Mutating an antibody Fv against a MerR family regulator

The target is a MerR family transcriptional regulator from Paracoccaceae, or possibly one domain of it: MTEYFTESQTIAAVIGLSKARLAAFLNADLITSTPSVQGATFRPVDLSRLALLCDLADNFDLDGDALGVVIGLIDQLHTARFHLFAMAEAIEAEPPDLRQRVGARFVGILAV

The starting Fv, with heavy (H:) and light (L:) chains each numbered sequentially: VH: QVQLQESGGDLVKPGGSLRLSCAASGFFFIIYEMNWVRQAPGKGLEWLSSISEDGSTKNYADSVKGRFTISRDNAKNSLYLQMNSLRAEDTAVYYCARAKPLYYGSVYFDYWGQGTLVTVSS VL: QSALTQPPSASGSPGQSVTISCTGTSSNLVYINFVSWYQQHPGKAPKLMIYEASKRPSGVPDRFSGSKSGNTASLTVSGLQAEDEADYFCSSGANYTTVVFGGGTKLTVL

All structures and binding effects here are computed estimates that only experiments could confirm.

For the H:I30A mutant, we'd expect binding on par with the starting design's. H:Ile30, in CDR-H1, rests against target Phe106 and Leu110, and the much shorter alanine only grazes them. L:Phe34 meanwhile picks up target Pro44. This hydrophobic contact seems to contribute little, and the starting design remains the running best.

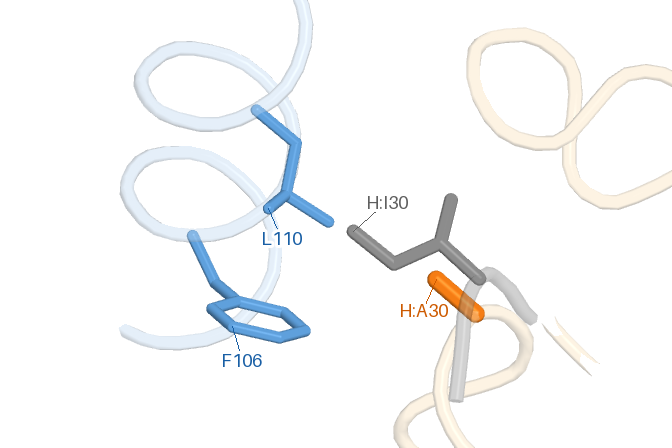
H:I30A beside target Phe106 and Leu110, with the old side chain in gray, the new one in orange and target residues in blue. Dashes in these pictures mark polar contacts in a single prediction; a bond that most other predictions lack is treated as absent in the text.

With H:L102F, predicted binding comes out about equal to the running best. The CDR-H3 leucine lies against target Arg81 and Phe85, whereas phenylalanine leaves both and just brushes His78. H:Pro101 loses its backbone hydrogen bond to target Arg81, and L:Phe34 again reaches Pro44. The larger ring finds no snug site, but the lost contacts appear cheap. Leucine stays.

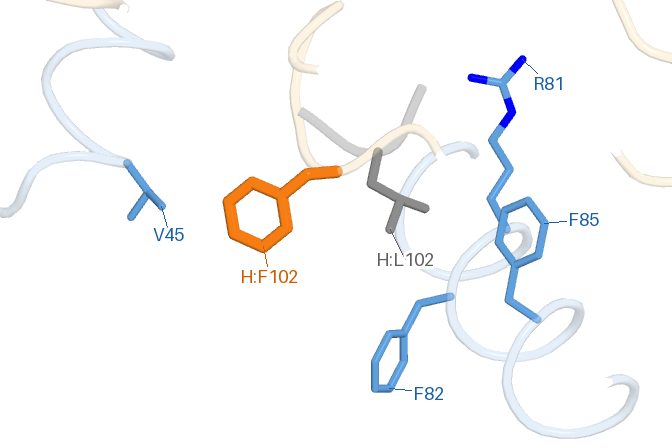
H:L102F with target Val45, Arg81, Phe82 and Phe85.

Introduced into the binder, H:Y103P improves the predicted affinity. The CDR-H3 tyrosine has no lasting contact with the target, while proline sits against target Val45. The neighboring H:Tyr104 gains contacts with target Val45 and Ile71 and a hydrogen bond to Arg49. In exchange, H:Leu102 leaves target Arg81 and Phe85, and H:Pro101 gives up its backbone hydrogen bond to Arg81. Proline restricts the backbone, so it may hold the loop in a shape that seats H:Tyr104 better. This mutant becomes the running best.

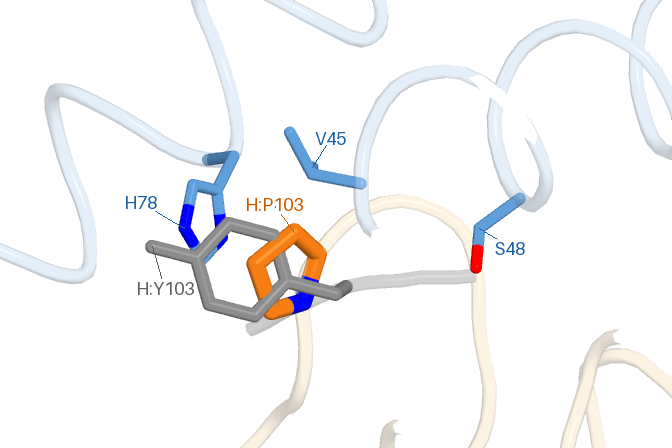
H:Y103P with target Val45, Ser48 and His78.

The short version for H:E53W: predicted binding is worse. H:Glu53, in CDR-H2, forms a salt bridge with target Arg81. Tryptophan has no charge to offer the arginine and finds no other stable partner. L:Val30 also loses target Ala51, and a new salt bridge between H:Lys100 and target Glu89 does not make up the difference. The lost charge pair is the likeliest cause, and glutamate is kept.

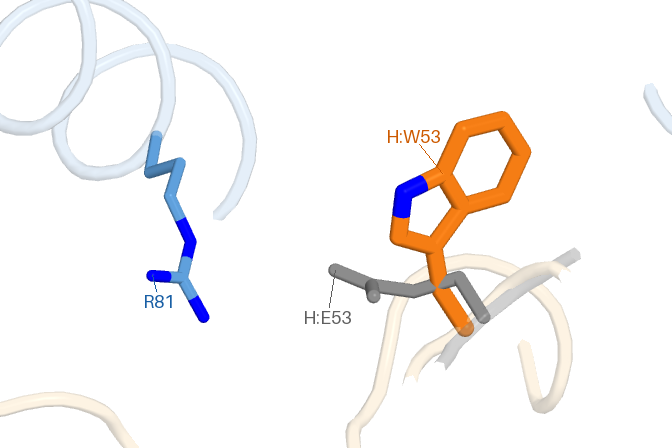
H:E53W with target Arg81.

For the L:S27D mutant, we'd expect binding to match the running best's. The CDR-L1 serine only skims target Ile15, and aspartate makes fuller contact. An isoleucine side chain offers a carboxylate neither a countercharge nor a hydrogen bond, which may be why the closer fit earns nothing. The mutation is not kept.

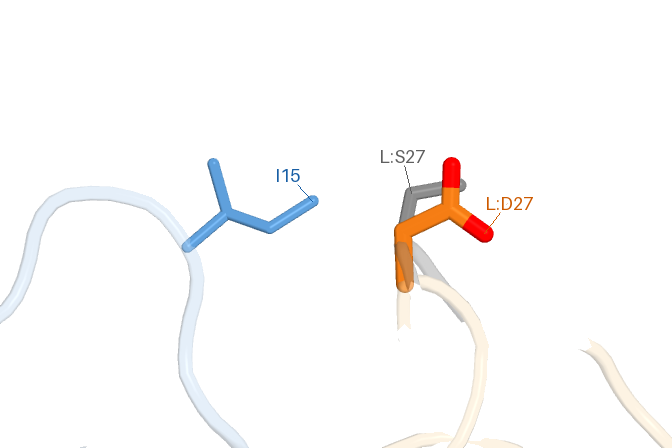
L:S27D with target Ile15.

With H:F27N, H:E53D and H:Y104F together, modelled binding comes out weaker than for the running best. The binder shifts on the target. In CDR-H1, H:Phe27 hardly reaches target Glu92, whereas asparagine hydrogen-bonds to it through side chain and backbone and also meets Gly103. H:Phe28 gains target Glu92, and H:Lys100 pairs with Glu89. The shorter H:Asp53, however, misses target Arg81 in this pose.

H:Tyr104 in the running best nestles among target Val45, Ser48, Arg49, Leu52, Ile71 and Ile74, with hydrogen bonds to Arg49 and Asp75. Phenylalanine keeps only Leu52. The losses apparently outweigh the gains, though this mutant cannot assign the cost to any single mutation. None is carried forward.

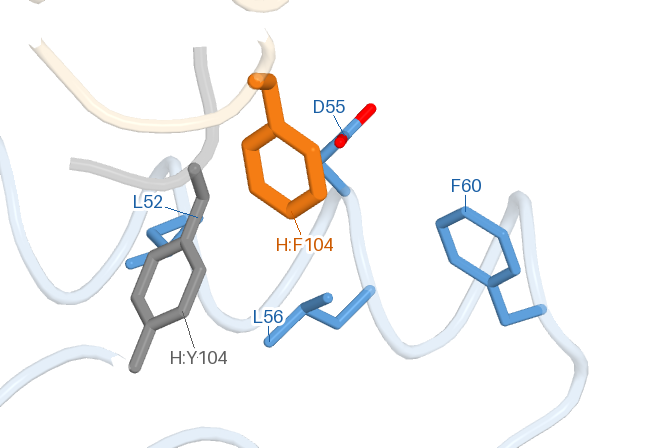
H:Y104F with target Leu52, Asp55, Leu56 and Phe60, the old binder laid onto the new pose.

Introduced into the binder, H:P101A compromises the predicted affinity. The CDR-H3 proline lies against the ring of target Phe85, while alanine leaves it and makes only glancing contact with Arg81. H:Tyr104 loses target Ile71 and L:Val30 loses Ala51, although H:Phe28 gains Glu92 and H:Lys100 pairs with Glu89. Alanine may be too small to cover Phe85, and it may also loosen the loop. Proline stays.

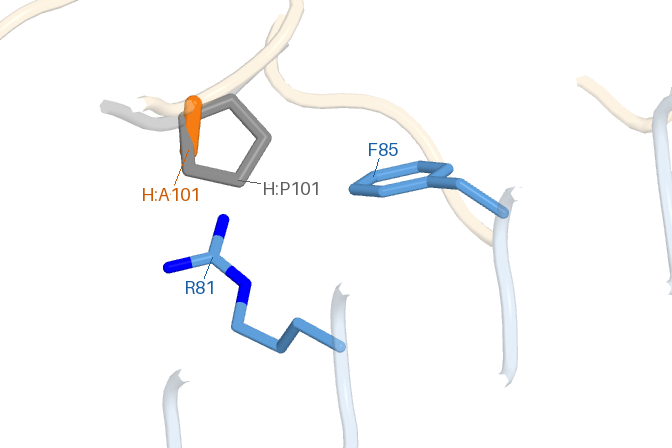
H:P101A with target Arg81 and Phe85.

The short version for L:V30I, L:N33L and L:P57S together: likely no change in predicted binding. In CDR-L1, L:Val30 touches target Leu47, Ser48 and Ala51, of which isoleucine keeps only Ala51. L:Asn33 touches target Pro44, and leucine trades that for Leu47. Position L:57, in CDR-L2, stays clear of the target with either residue. L:Asn28 gains target Ile15, and L:Leu29 forms a backbone-to-backbone hydrogen bond with Ala13. The contacts seem to be reshuffled without net benefit, and the running best stands.

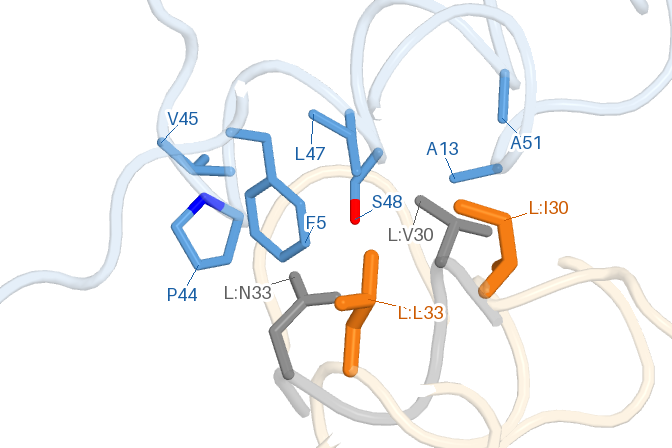
L:V30I and L:N33L with target residues including Pro44, Leu47, Ser48 and Ala51.

For H:Y104F on its own, we'd expect weaker binding than the running best's. Phenylalanine still meets target Ser48, Arg49 and Leu52, but the hydrogen bonds to Arg49 and Asp75 go, along with the contacts to Val45, Ile71 and Ile74. L:Val30 gains a backbone hydrogen bond to target Ser48. Since only a hydroxyl is removed, that group probably anchors the ring in this partly polar site. The mutation could also account for at least some of the earlier loss when it came with H:F27N and H:E53D. Tyrosine is kept.

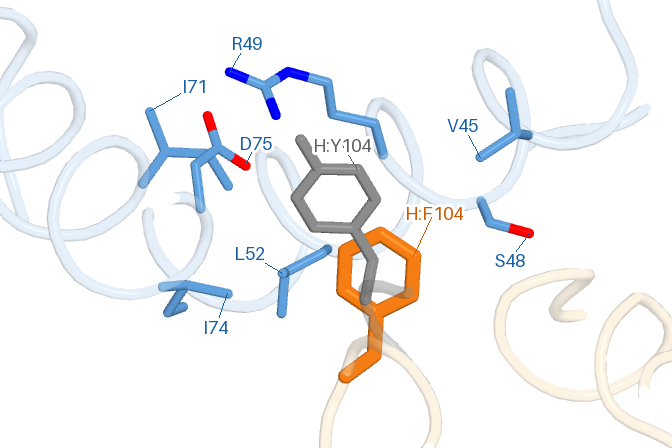
H:Y104F with target residues including Arg49, Leu52, Ile71, Ile74 and Asp75.

With H:Y32R, computed binding comes out about level with the running best. The CDR-H1 tyrosine leans on target Phe85. Arginine preserves that contact and adds a salt bridge to Glu89. H:Lys100 also pairs with target Glu89, and H:Phe28 gains contact and a backbone hydrogen bond with Glu92. These additions bring no clear benefit, perhaps because the charged groups are about as well satisfied by water. The mutation is set aside.

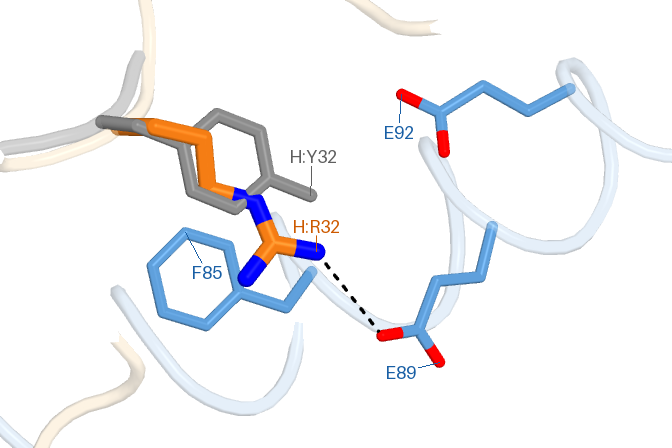
H:Y32R with target Phe85, Glu89 and Glu92.

Introduced into the binder, H:Y32F conserves the predicted affinity. Phenylalanine lies against target Phe85 just as tyrosine does, and L:Val30 picks up target Val14. This hydroxyl, unlike that of H:Tyr104, has no hydrogen bond to the target to lose. Tyrosine, arginine and phenylalanine all reach Phe85, which may be all this position needs. The running best is unchanged.

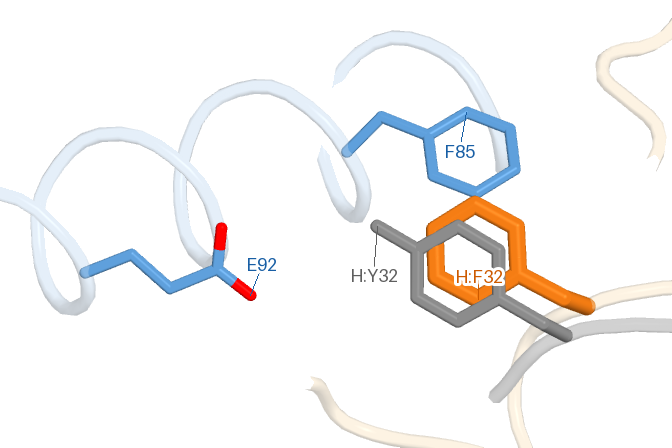
H:Y32F with target Phe85 and Glu92.

The short version for H:Y104W: expected binding is worse. Tryptophan keeps target Arg49, Leu52, Ile71 and Ile74 and adds His78, but it loses Val45, Ser48 and the hydrogen bonds to Arg49 and Asp75. L:Val30 comes away from target Ser48 and Ala51. H:Phe28 gains a backbone hydrogen bond to target Glu92, and H:Lys100 again pairs with Glu89. Together with the phenylalanine result, this suggests that an aromatic ring alone is not enough here and that a well-placed hydroxyl matters. Tyrosine stays.

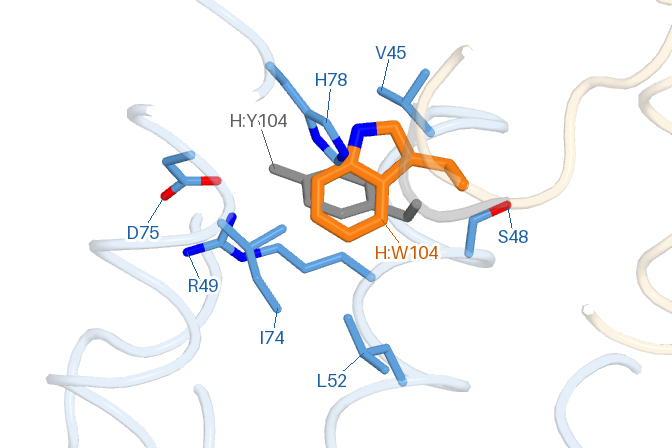
H:Y104W with target residues including Arg49, Leu52, Ile74, Asp75 and His78.

For the L:L29V mutant, we'd expect binding much like the running best's. Leucine and valine both touch target Ala13 from CDR-L1, and nothing else changes at the interface. Either aliphatic side chain seems sufficient against so small a partner, and leucine is retained.

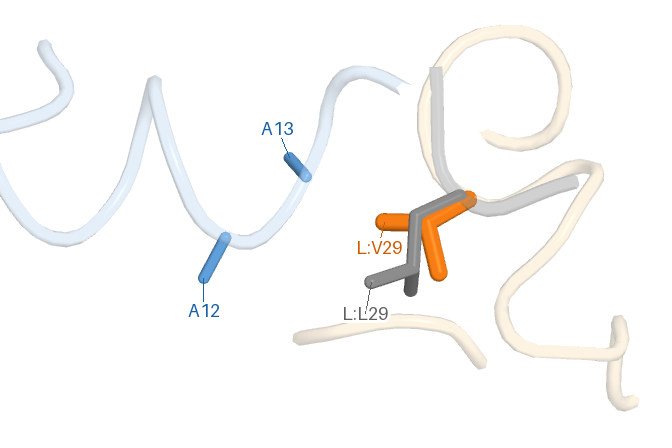
L:L29V with target Ala12 and Ala13.

With H:L102V, predicted binding comes out about equal to the running best. In the loop carrying H:Pro103, H:Leu102 only grazes target His78, and valine does the same. H:Tyr104 gains target His78 and loses Leu52. As with the earlier phenylalanine, the choice of hydrophobic side chain at H:102 appears to matter little. The mutation is not kept.

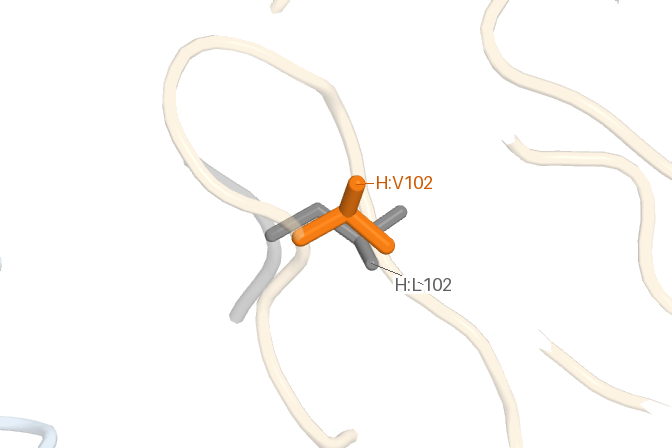
H:L102V, with no target residue close enough to be drawn.

Introduced into the binder, H:S106H raises the predicted affinity. The CDR-H3 serine makes no lasting contact, whereas the longer histidine, which can donate or accept a hydrogen bond, forms one with target Ser48. That new bond plausibly explains the gain, which comes even though H:Tyr104 loses target Ile71 and its hydrogen bond to Asp75. The Asp75 bond therefore looks dispensable, at least with histidine present. This mutant becomes the running best.

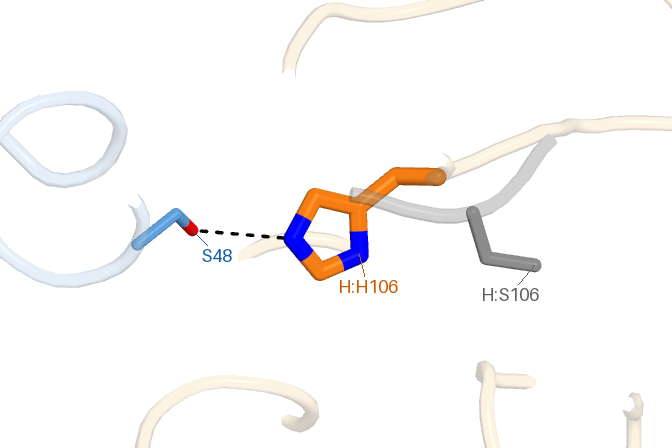
H:S106H with target Ser48.

The short version for H:E53D, H:P101E and L:A94L together: predicted binding is better. H:Asp53 keeps the salt bridge to target Arg81 that glutamate made, so the shorter acid can reach in this setting. H:Glu101 preserves proline's contacts with target Arg81 and Phe85 and adds its own salt bridge to Arg81. In CDR-L3, neither alanine nor leucine at L:94 engages the target. H:Ile31 gains a backbone hydrogen bond to target Arg81 and L:Val30 gains Val14, while H:Tyr104 loses Ile74.

Extra pairing with Arg81 is an appealing explanation. Glutamate, unlike alanine, is also long enough to stay against Phe85, so proline's rigidity may not be essential. No mutant tests these mutations separately, though, so the credit belongs to the set, and all are carried forward.

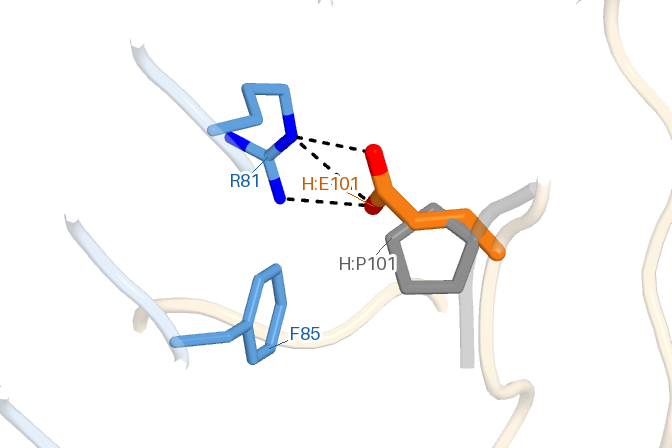
H:P101E with target Arg81 and Phe85.

This last mutant is the best overall, and its predicted binding is far better than the starting design's. It carries H:E53D, H:P101E, H:Y103P, H:S106H and L:A94L, and its interface is modelled with confidence.

Final sequence: VH: QVQLQESGGDLVKPGGSLRLSCAASGFFFIIYEMNWVRQAPGKGLEWLSSISDDGSTKNYADSVKGRFTISRDNAKNSLYLQMNSLRAEDTAVYYCARAKELPYGHVYFDYWGQGTLVTVSS VL: QSALTQPPSASGSPGQSVTISCTGTSSNLVYINFVSWYQQHPGKAPKLMIYEASKRPSGVPDRFSGSKSGNTASLTVSGLQAEDEADYFCSSGLNYTTVVFGGGTKLTVL

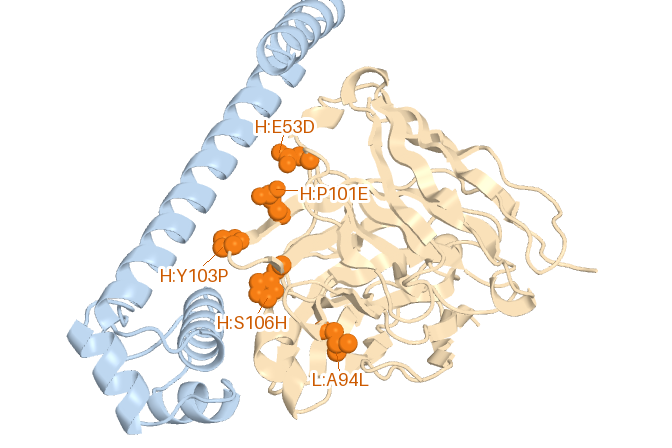
The whole final complex, with the target in pale blue, the binder in pale orange and the side chains that differ from the start as orange spheres.

The predictions favor a binder that engages two neighboring helical patches. At target Arg81 and Phe85, they favor an acid at H:53 and a side chain at H:101 large enough to lie against Phe85, with glutamate also pairing with the arginine. At target Ser48, Arg49, Leu52 and His78, they favor tyrosine at H:104, hydrogen-bonded to Arg49. It is supported by proline at H:103, which rests on His78 in the final model, and by histidine at H:106, bonded to Ser48.

Around this core, H:Phe28, H:Ile30, H:Ile31 and H:Tyr32 cover a largely hydrophobic surface that includes target Leu84, Phe85, Ala88, Ile91 and Phe106. CDR-L1 lies over target Ala13, Val14, Pro44 and Val45, L:Lys68 pairs with Glu3, and L:Tyr96 hydrogen-bonds to Asp55 and the backbone of Ala51 and Leu52. Of these binder residues, H:Phe28, H:Ile31, L:Lys68 and L:Tyr96 are never mutated, so their importance is untested.

The substitutions tried at H:30, H:32, H:102 and in CDR-L1 make little predicted difference, and salt bridges to target Glu89 never accompany a gain. The changes to avoid, according to the predictions, are phenylalanine or tryptophan at H:104, alanine at H:101, and trading the acid at H:53 for a bulky, uncharged ring.